The surface that this antibody fragment covers on MKP1, a protein tyrosine phosphatase from Arabidopsis thaliana, is built from β-strands, a neighbouring helical face and the loops around them. It offers exposed backbone groups, hydrophobic side chains and charges of both signs. All structures and effects on binding described here come from structure prediction, not from laboratory tests.

The target sequence is: ECSKVADHIYVGGDAVAKDKSILKNNGITHILNCVGFICPEYFKSDFCYRSLWLQDSPSEDITSILYDVFDYFEDVREQSGRIFVHCCQGVSRSTSLVIAYLMWREGQSFDDAFQYVKSARGIADPNMGFACQLLQCQKRVHA

The starting Fv is: VH: EVQLVESGGGLVQPGRSLRLSCTASGFTFGDYAMDWVRQAPGKGLEWVAEIRSKFYHYATYYAESVKGRFTISRDDSKSIVYLQMNSLRTEDTALYYCTRERYFAIYFDYWGKGTTVTVSS VL: DIQMTQSPSSVSASVGDRVTITCRASQSIEQQLNWYQQKPGKAPKLLIYKASSLQSGVPSRFSGSGSGTDFTLTISSLQPEDFASYFCQQGYHTPWTFGGGTKVEME

Predicted structure:
Amino acid sequence: ECSKVADHIYVGGDAVAKDKSILKNNGITHILNCVGFICPEYFKSDFCYRSLWLQDSPSEDITSILYDVFDYFEDVREQSGRIFVHCCQGVSRSTSLVIAYLMWREGQSFDDAFQYVKSARGIADPNMGFACQLLQCQKRVHA
Amino acid sequence: EVQLVESGGGLVQPGRSLRLSCTASGFTFGDYAMDWVRQAPGKGLEWVAEIRSKFYHYATYYAESVKGRFTISRDDSKSIVYLQMNSLRTEDTALYYCTRERYFAIYFDYWGKGTTVTVSS
Amino acid sequence: DIQMTQSPSSVSASVGDRVTITCRASQSIEQQLNWYQQKPGKAPKLLIYKASSLQSGVPSRFSGSGSGTDFTLTISSLQPEDFASYFCQQGYHTPWTFGGGTKVEME
């Protein structure tokens, strides 16, 4: 499923990432592939790709890359583009990055950003380590 | 000040191997992606390889012309990036630059002076 | 692969001249275009990133513009130290490709 979780941000799993028709039908222009060690850039001639190698593990550090990800989301917004953010299932890694962005961009608490994303994508479920990391960095991203 | 110093170039025969090193100083090396860019004599610039920082799990990418033959690696404790070049061909002859990259907004903000690789019989 | 075409391949100019160099991408690269200066026997030096952002320490006589496929580097008043080759480079997707270069030389 390809879920719209913000005006310019869509989230899904590998099944959507492989489906050019779904991506085109949602007006996708940019792709953030959170699992570049598993999933290739399926349609390089059609979309602007950036790839991360995130593991869905409580010990994976996502906070060190957040501002780079935020800049990329902002670049896409400024181009009037639409970005598809995916991992394997669209549950933990991709949704965690979007939750962090909403915390930073909209000033939302972790709980509010999570509930906002979860209302748009019911299977959103950051692993416990990602959730803890986002809670701990909330003060930093709101500064 | 940011400095990048390449070494390990030389004259080698086709089919042989060579390992380039680039020693970095003046910045937090582990925060940056590092690249190799080459310039054949009298020619333009050709990107060769990229290795990202530990925060991006040292992901690597290669130009198609070198994929399978060249390996980029890094040692953050020594602030060194390497290029292992195997099965060298005459068209690999170039001045090889070590560069620092800002990932997501891909640009090469600091360059070394380069090290020359000559592949000839 | 995204092909980057620069023109002209060379230009003869005098100190004080306005010099314009163009770079064309084979597909839209948005604003993900960078400019480098390379003097003979030296490494390239970043001048402009993201089409129009001036790198720290680069004189304000250098400016960049464009988006999509067509980009321009402008030197508003050429100085003696500006005689060099200039390269564009796209950061849109791998492989990161460069233009063929433009040599600016003293007439």

Numbering runs sequentially along each chain, and binder residues are marked heavy or light. At the start, CDR-H2 lies against target W53, S64, I65 and D68, while CDR-H3 reaches between the strand bearing target R50 and the helix bearing target Y72. The light chain covers the adjoining surface, including target H30, K44, C48, D75 and Q79. Each design is made from the best one so far, called the parent, and compared with it.

Heavy F104Y, in CDR-H3, leaves the Fv a far weaker binder in prediction. The parent's phenylalanine sits among target L32, L52, D68, V69 and Y72, and its backbone forms a hydrogen bond with target R50. With tyrosine, the Fv cannot be placed reliably on the target. A likely reason is that this largely hydrophobic pocket has no room or suitable partner for the added hydroxyl. The edit is dropped.

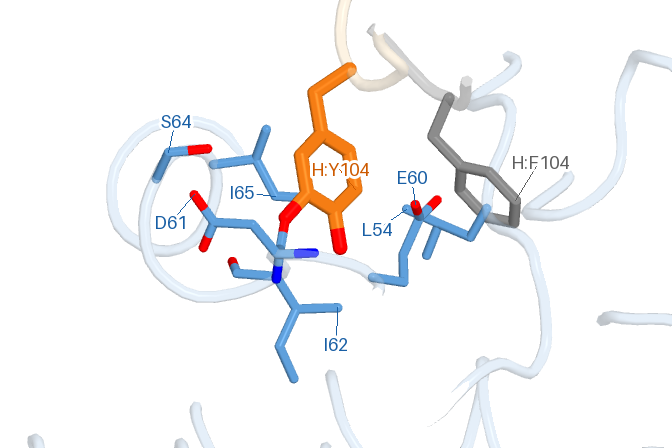
Heavy F104Y with the parent laid onto the new pose, showing the old side chain in gray, the new one in orange and target residues, including L54, E60 and I65, in blue. Dashes in these pictures mark polar contacts in a single prediction; the discussion ignores those that don't recur across predictions.

With light E30Q and H93S together, predicted binding is essentially unaffected. In CDR-L1, glutamine keeps the glutamate's hydrogen bond to target H30 and adds one to the backbone of target T29, but gives up packing against target H30 and Q79. In CDR-L3, serine only grazes target K44, on which the histidine rested. Target R50 loses its hydrogen bond with light Q32 and gains contact with heavy I106. Gains and losses may cancel, and the parent stays.

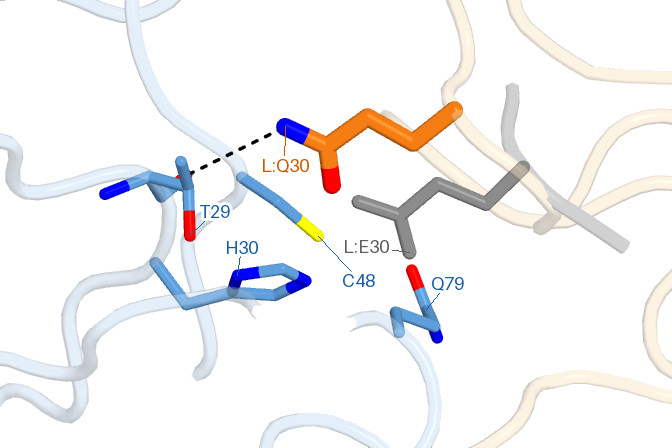
Light E30Q beside target T29, H30, C48 and Q79.

The binder is next changed by heavy I106A and light K50E. What follows for predicted binding is severe impairment. In the parent, heavy I106 only brushes target R50, whereas light K50, in CDR-L2, forms a salt bridge with target D75. Glutamate would set like charges face to face, but the design has no dependable pose in which to check this, and the loss cannot be assigned to one edit. Neither is kept.

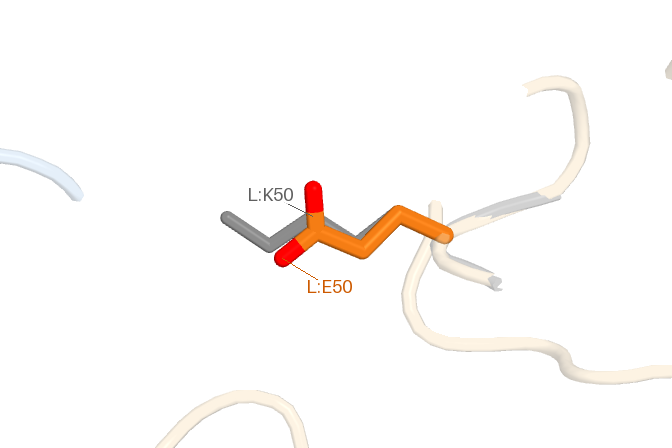
Light K50E with the parent laid onto the new pose and no target residue near enough to draw.

In simulations of the complex, the design with heavy I106A and light K50R is predicted to bind far less favorably than the parent. Its placement is again uncertain, although arginine preserves the positive charge that paired with target D75. Suspicion therefore falls partly on the shared edit: heavy I106 may support the shape of CDR-H3 despite its scant target contact. Arginine may also fit poorly, and the parent is retained.

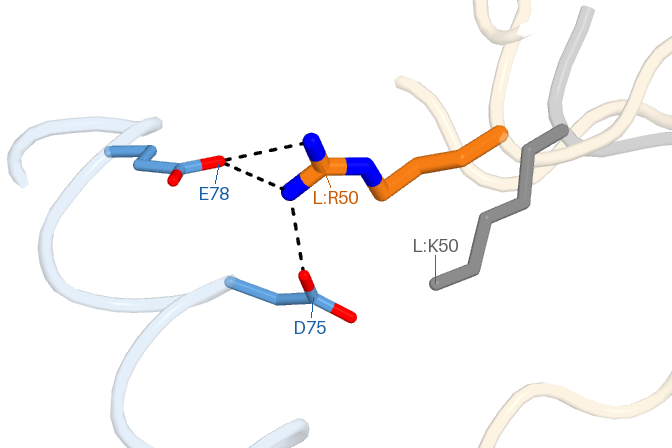
Light K50R with target D75 and E78.

Light Q31N and H93N make the Fv a far stronger predicted binder. Where light H93 simply leaned on target K44, asparagine forms hydrogen bonds to the backbone of target K44, F47 and Y49 and lies against target C48. Light N31 settles against target Q79, which the glutamine scarcely reached. A short amide that both donates and accepts hydrogen bonds suits exposed backbone, so light N93 offers a plausible explanation, though the edits are not tested separately. Both are carried forward in the new parent.

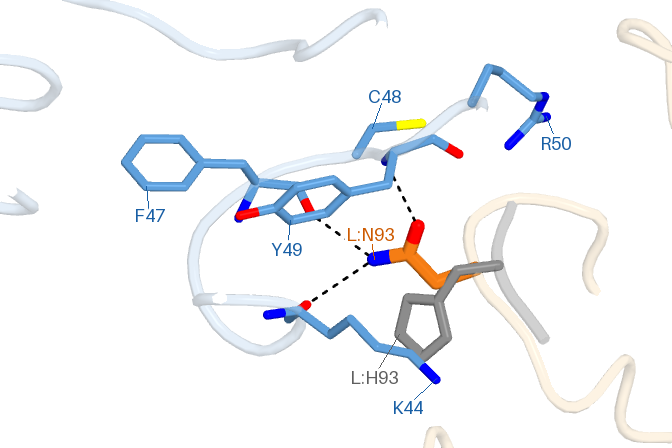
Light H93N among target K44, F47, C48, Y49 and R50.

When light E30H and N93L are introduced, modelled binding suffers greatly. Leucine rests on target K44, but its side chain cannot make the asparagine's bonds to the target backbone. Histidine lies against target T29 and H30 without the glutamate's hydrogen bond. Light T94 also loses its bonds to target K44, and light K50 its salt bridge. New contacts from heavy R102 and light N31 apparently cannot repay the loss of this polar network, and both edits are discarded.

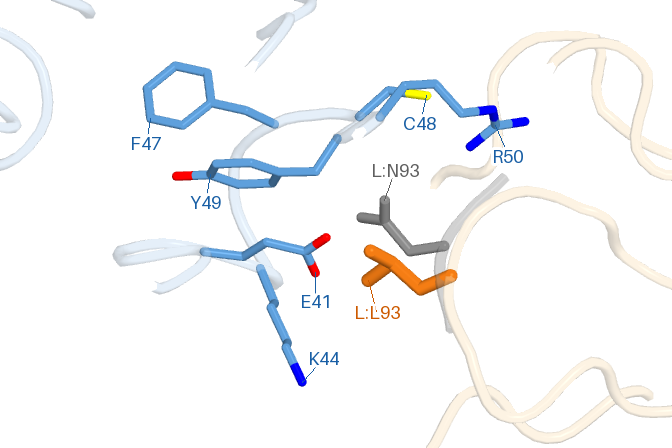
Light N93L with target E41, K44 and F47 through R50.

The parent is then changed by heavy F55A and light E30R, and the computed result is enhanced binding. Glutamate at light 30 made a hydrogen bond to target H30. The longer arginine lies along target T29 and H30 and bonds to both the backbone and side chain of target Q79. In CDR-H2, alanine gives up most of the phenylalanine's contact with target S64, while neighbouring heavy Y56 gains packing against target D68. The arginine's reach, the removal of the ring or both may be responsible. This design becomes the parent.

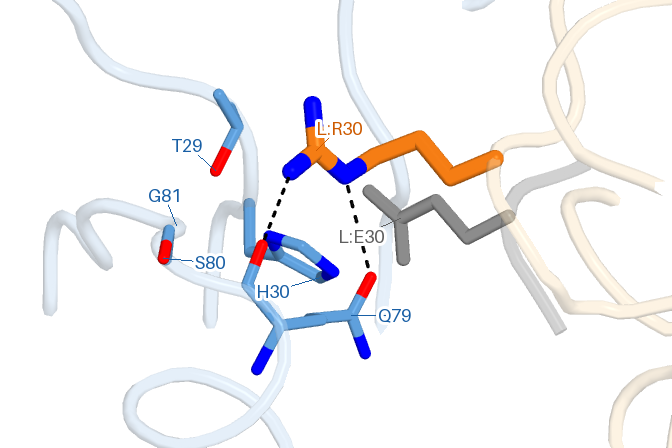
Light E30R beside target T29, H30, Q79, S80 and G81.

Modelled with the target, the heavy A105L design is expected to bind about as favorably as the parent. Neither alanine nor leucine makes a lasting target contact from this CDR-H3 position. A salt bridge appears between heavy R102 and target D71 without evident benefit, and the edit is not kept.

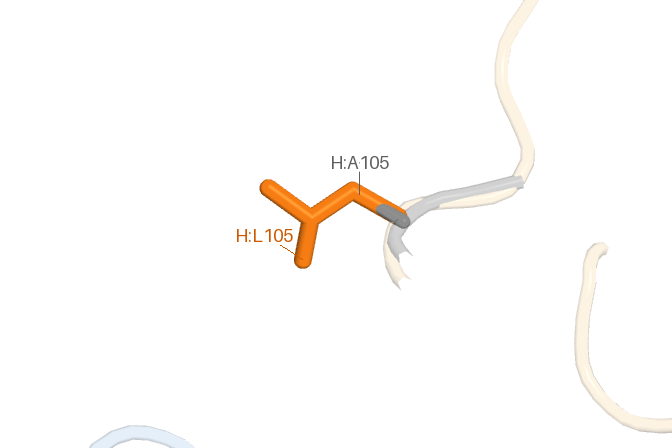
Heavy A105L, with no target residue near enough to draw.

Light Q27N leaves the Fv about as good a binder in prediction. The glutamine, in CDR-L1, touches target S45 and bonds to its backbone. Asparagine, one methylene shorter, hardly reaches it, and heavy Y56 also loses its packing against target D68. These contacts seem to contribute little, and the parent stands.

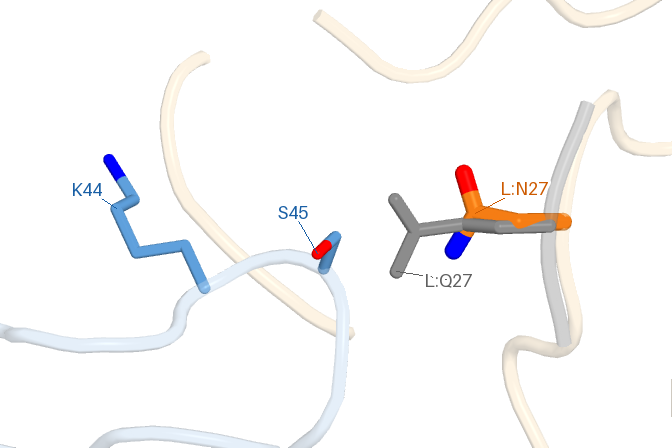
Light Q27N near target K44 and S45.

As for heavy A105T, computed binding is much the same. Threonine makes a hydrogen bond to target D75 that alanine could not. Heavy R102 pairs with target D71 and light N31 bonds to target Q79, while heavy Y56 packs less against target D68. The new polar contacts may only repay the cost of taking those groups out of water. The edit is set aside.

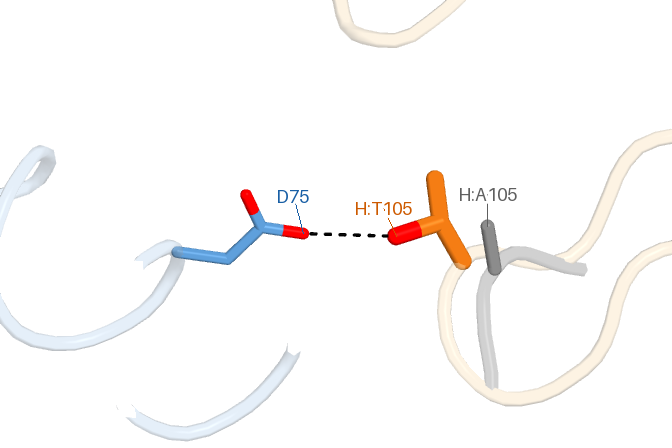
Heavy A105T beside target D75.

The same position is changed by heavy A105I, and a slight enhancement of predicted binding follows. Isoleucine rests against target D75, where alanine had no steady partner. Threonine and isoleucine both branch at the β-carbon and both reach this aspartate, whereas leucine does not. Branching may thus direct the side chain toward the helix, with the nonpolar version paying less to shed water. The edit joins the parent.

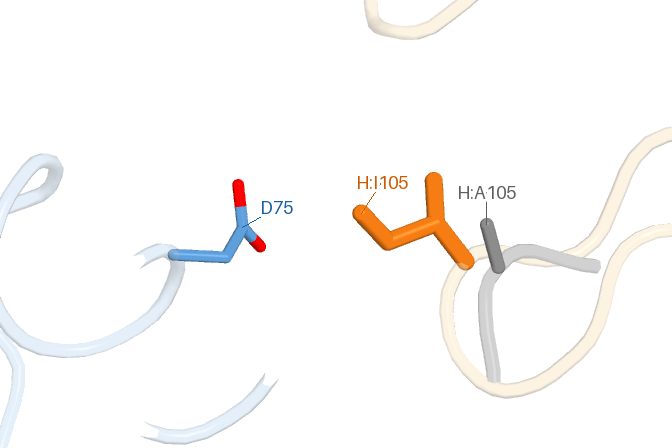
Heavy A105I beside target D75.

In the modelled complex, the design with heavy I106E and light K50R is predicted to bind less favorably than the parent. The glutamate turns a marginal contact with target R50 into a salt bridge, and the light-chain arginine maintains the bridge to target D75 while packing against it. However, heavy F104 loses contact with target L52 and V69, and heavy I105 with target D75. The added charge pair appears to come at the expense of CDR-H3 packing, though either edit could be the cause. Neither is kept.

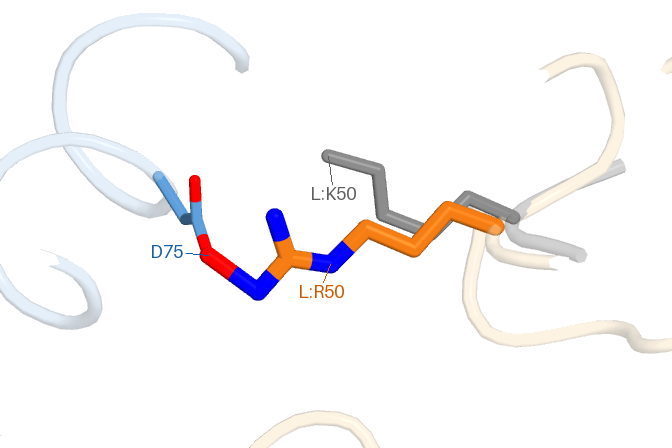
Light K50R beside target D75.

Heavy A59M and F104I yield a binder predicted to be about as good as the parent. Methionine rests on target W53, as alanine did. Isoleucine keeps the backbone hydrogen bond to target R50 and the packing against target R50, D68 and Y72, but loses target L32, L52 and V69. Heavy I105 gains contact with target D71 and Y72, and light R30 shifts its packing from target H30 to Q79. These adjustments or the larger methionine may offset the emptier pocket. The parent is unchanged.

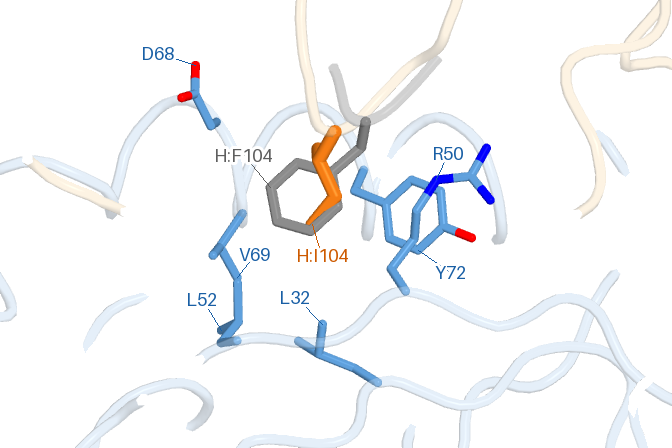
Heavy F104I among target L32, R50, L52, D68, V69 and Y72.

With light Q27E, expected binding is largely unaffected. Glutamate loses the glutamine's hydrogen bond to the backbone of target S45 and only skims target K44 and S45. As with asparagine, this suggests that the contact matters little, and the edit is not adopted.

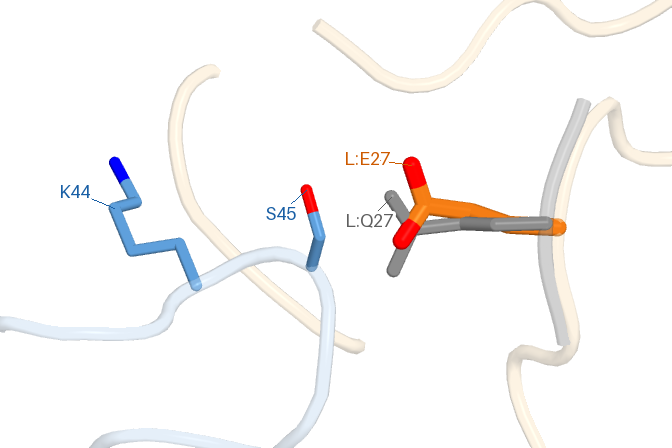
Light Q27E near target K44 and S45.

The best design of the series carries heavy F55A and A105I with light E30R, Q31N and H93N. It is predicted to bind far better than the start, and its interface is modelled with confidence.

Its sequence is: VH: EVQLVESGGGLVQPGRSLRLSCTASGFTFGDYAMDWVRQAPGKGLEWVAEIRSKAYHYATYYAESVKGRFTISRDDSKSIVYLQMNSLRTEDTALYYCTRERYFIIYFDYWGKGTTVTVSS VL: DIQMTQSPSSVSASVGDRVTITCRASQSIRNQLNWYQQKPGKAPKLLIYKASSLQSGVPSRFSGSGSGTDFTLTISSLQPEDFASYFCQQGYNTPWTFGGGTKVEME

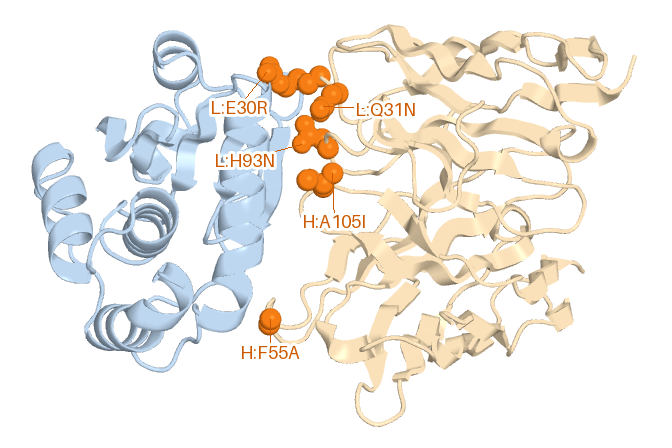
The whole final complex, with the target in pale blue, the binder in pale orange and the side chains that differ from the start as orange spheres.

The predictions favor a binder that combines a hydrophobic anchor with hydrogen bonds to the target's backbone. The anchor is heavy 104, where phenylalanine fills the pocket lined by target L32, L52, V69 and Y72, and isoleucine is tolerated, at least alongside heavy M59. The backbone from target K44 to W53 is engaged by light Y92, N93 and T94 and by heavy R52, H57 and Y103, with a small amide preferred at light 93 in the company of light N31. Around this core, the favored arrangement has heavy Y56 bonded to target D68, a lysine at light 50 paired with target D75, and a β-branched nonpolar residue at heavy 105 for a slight further gain. It also has an arginine at light 30 reaching target Q79, together with a small side chain at heavy 55. Light 27 accepts each of the polar residues tried.

The predictions disfavor tyrosine at heavy 104, leucine at light 93 combined with histidine at light 30, and the joint replacement of heavy I106 and light K50. They also give little reason to add salt bridges for their own sake, especially where packing around the anchor is lost in exchange.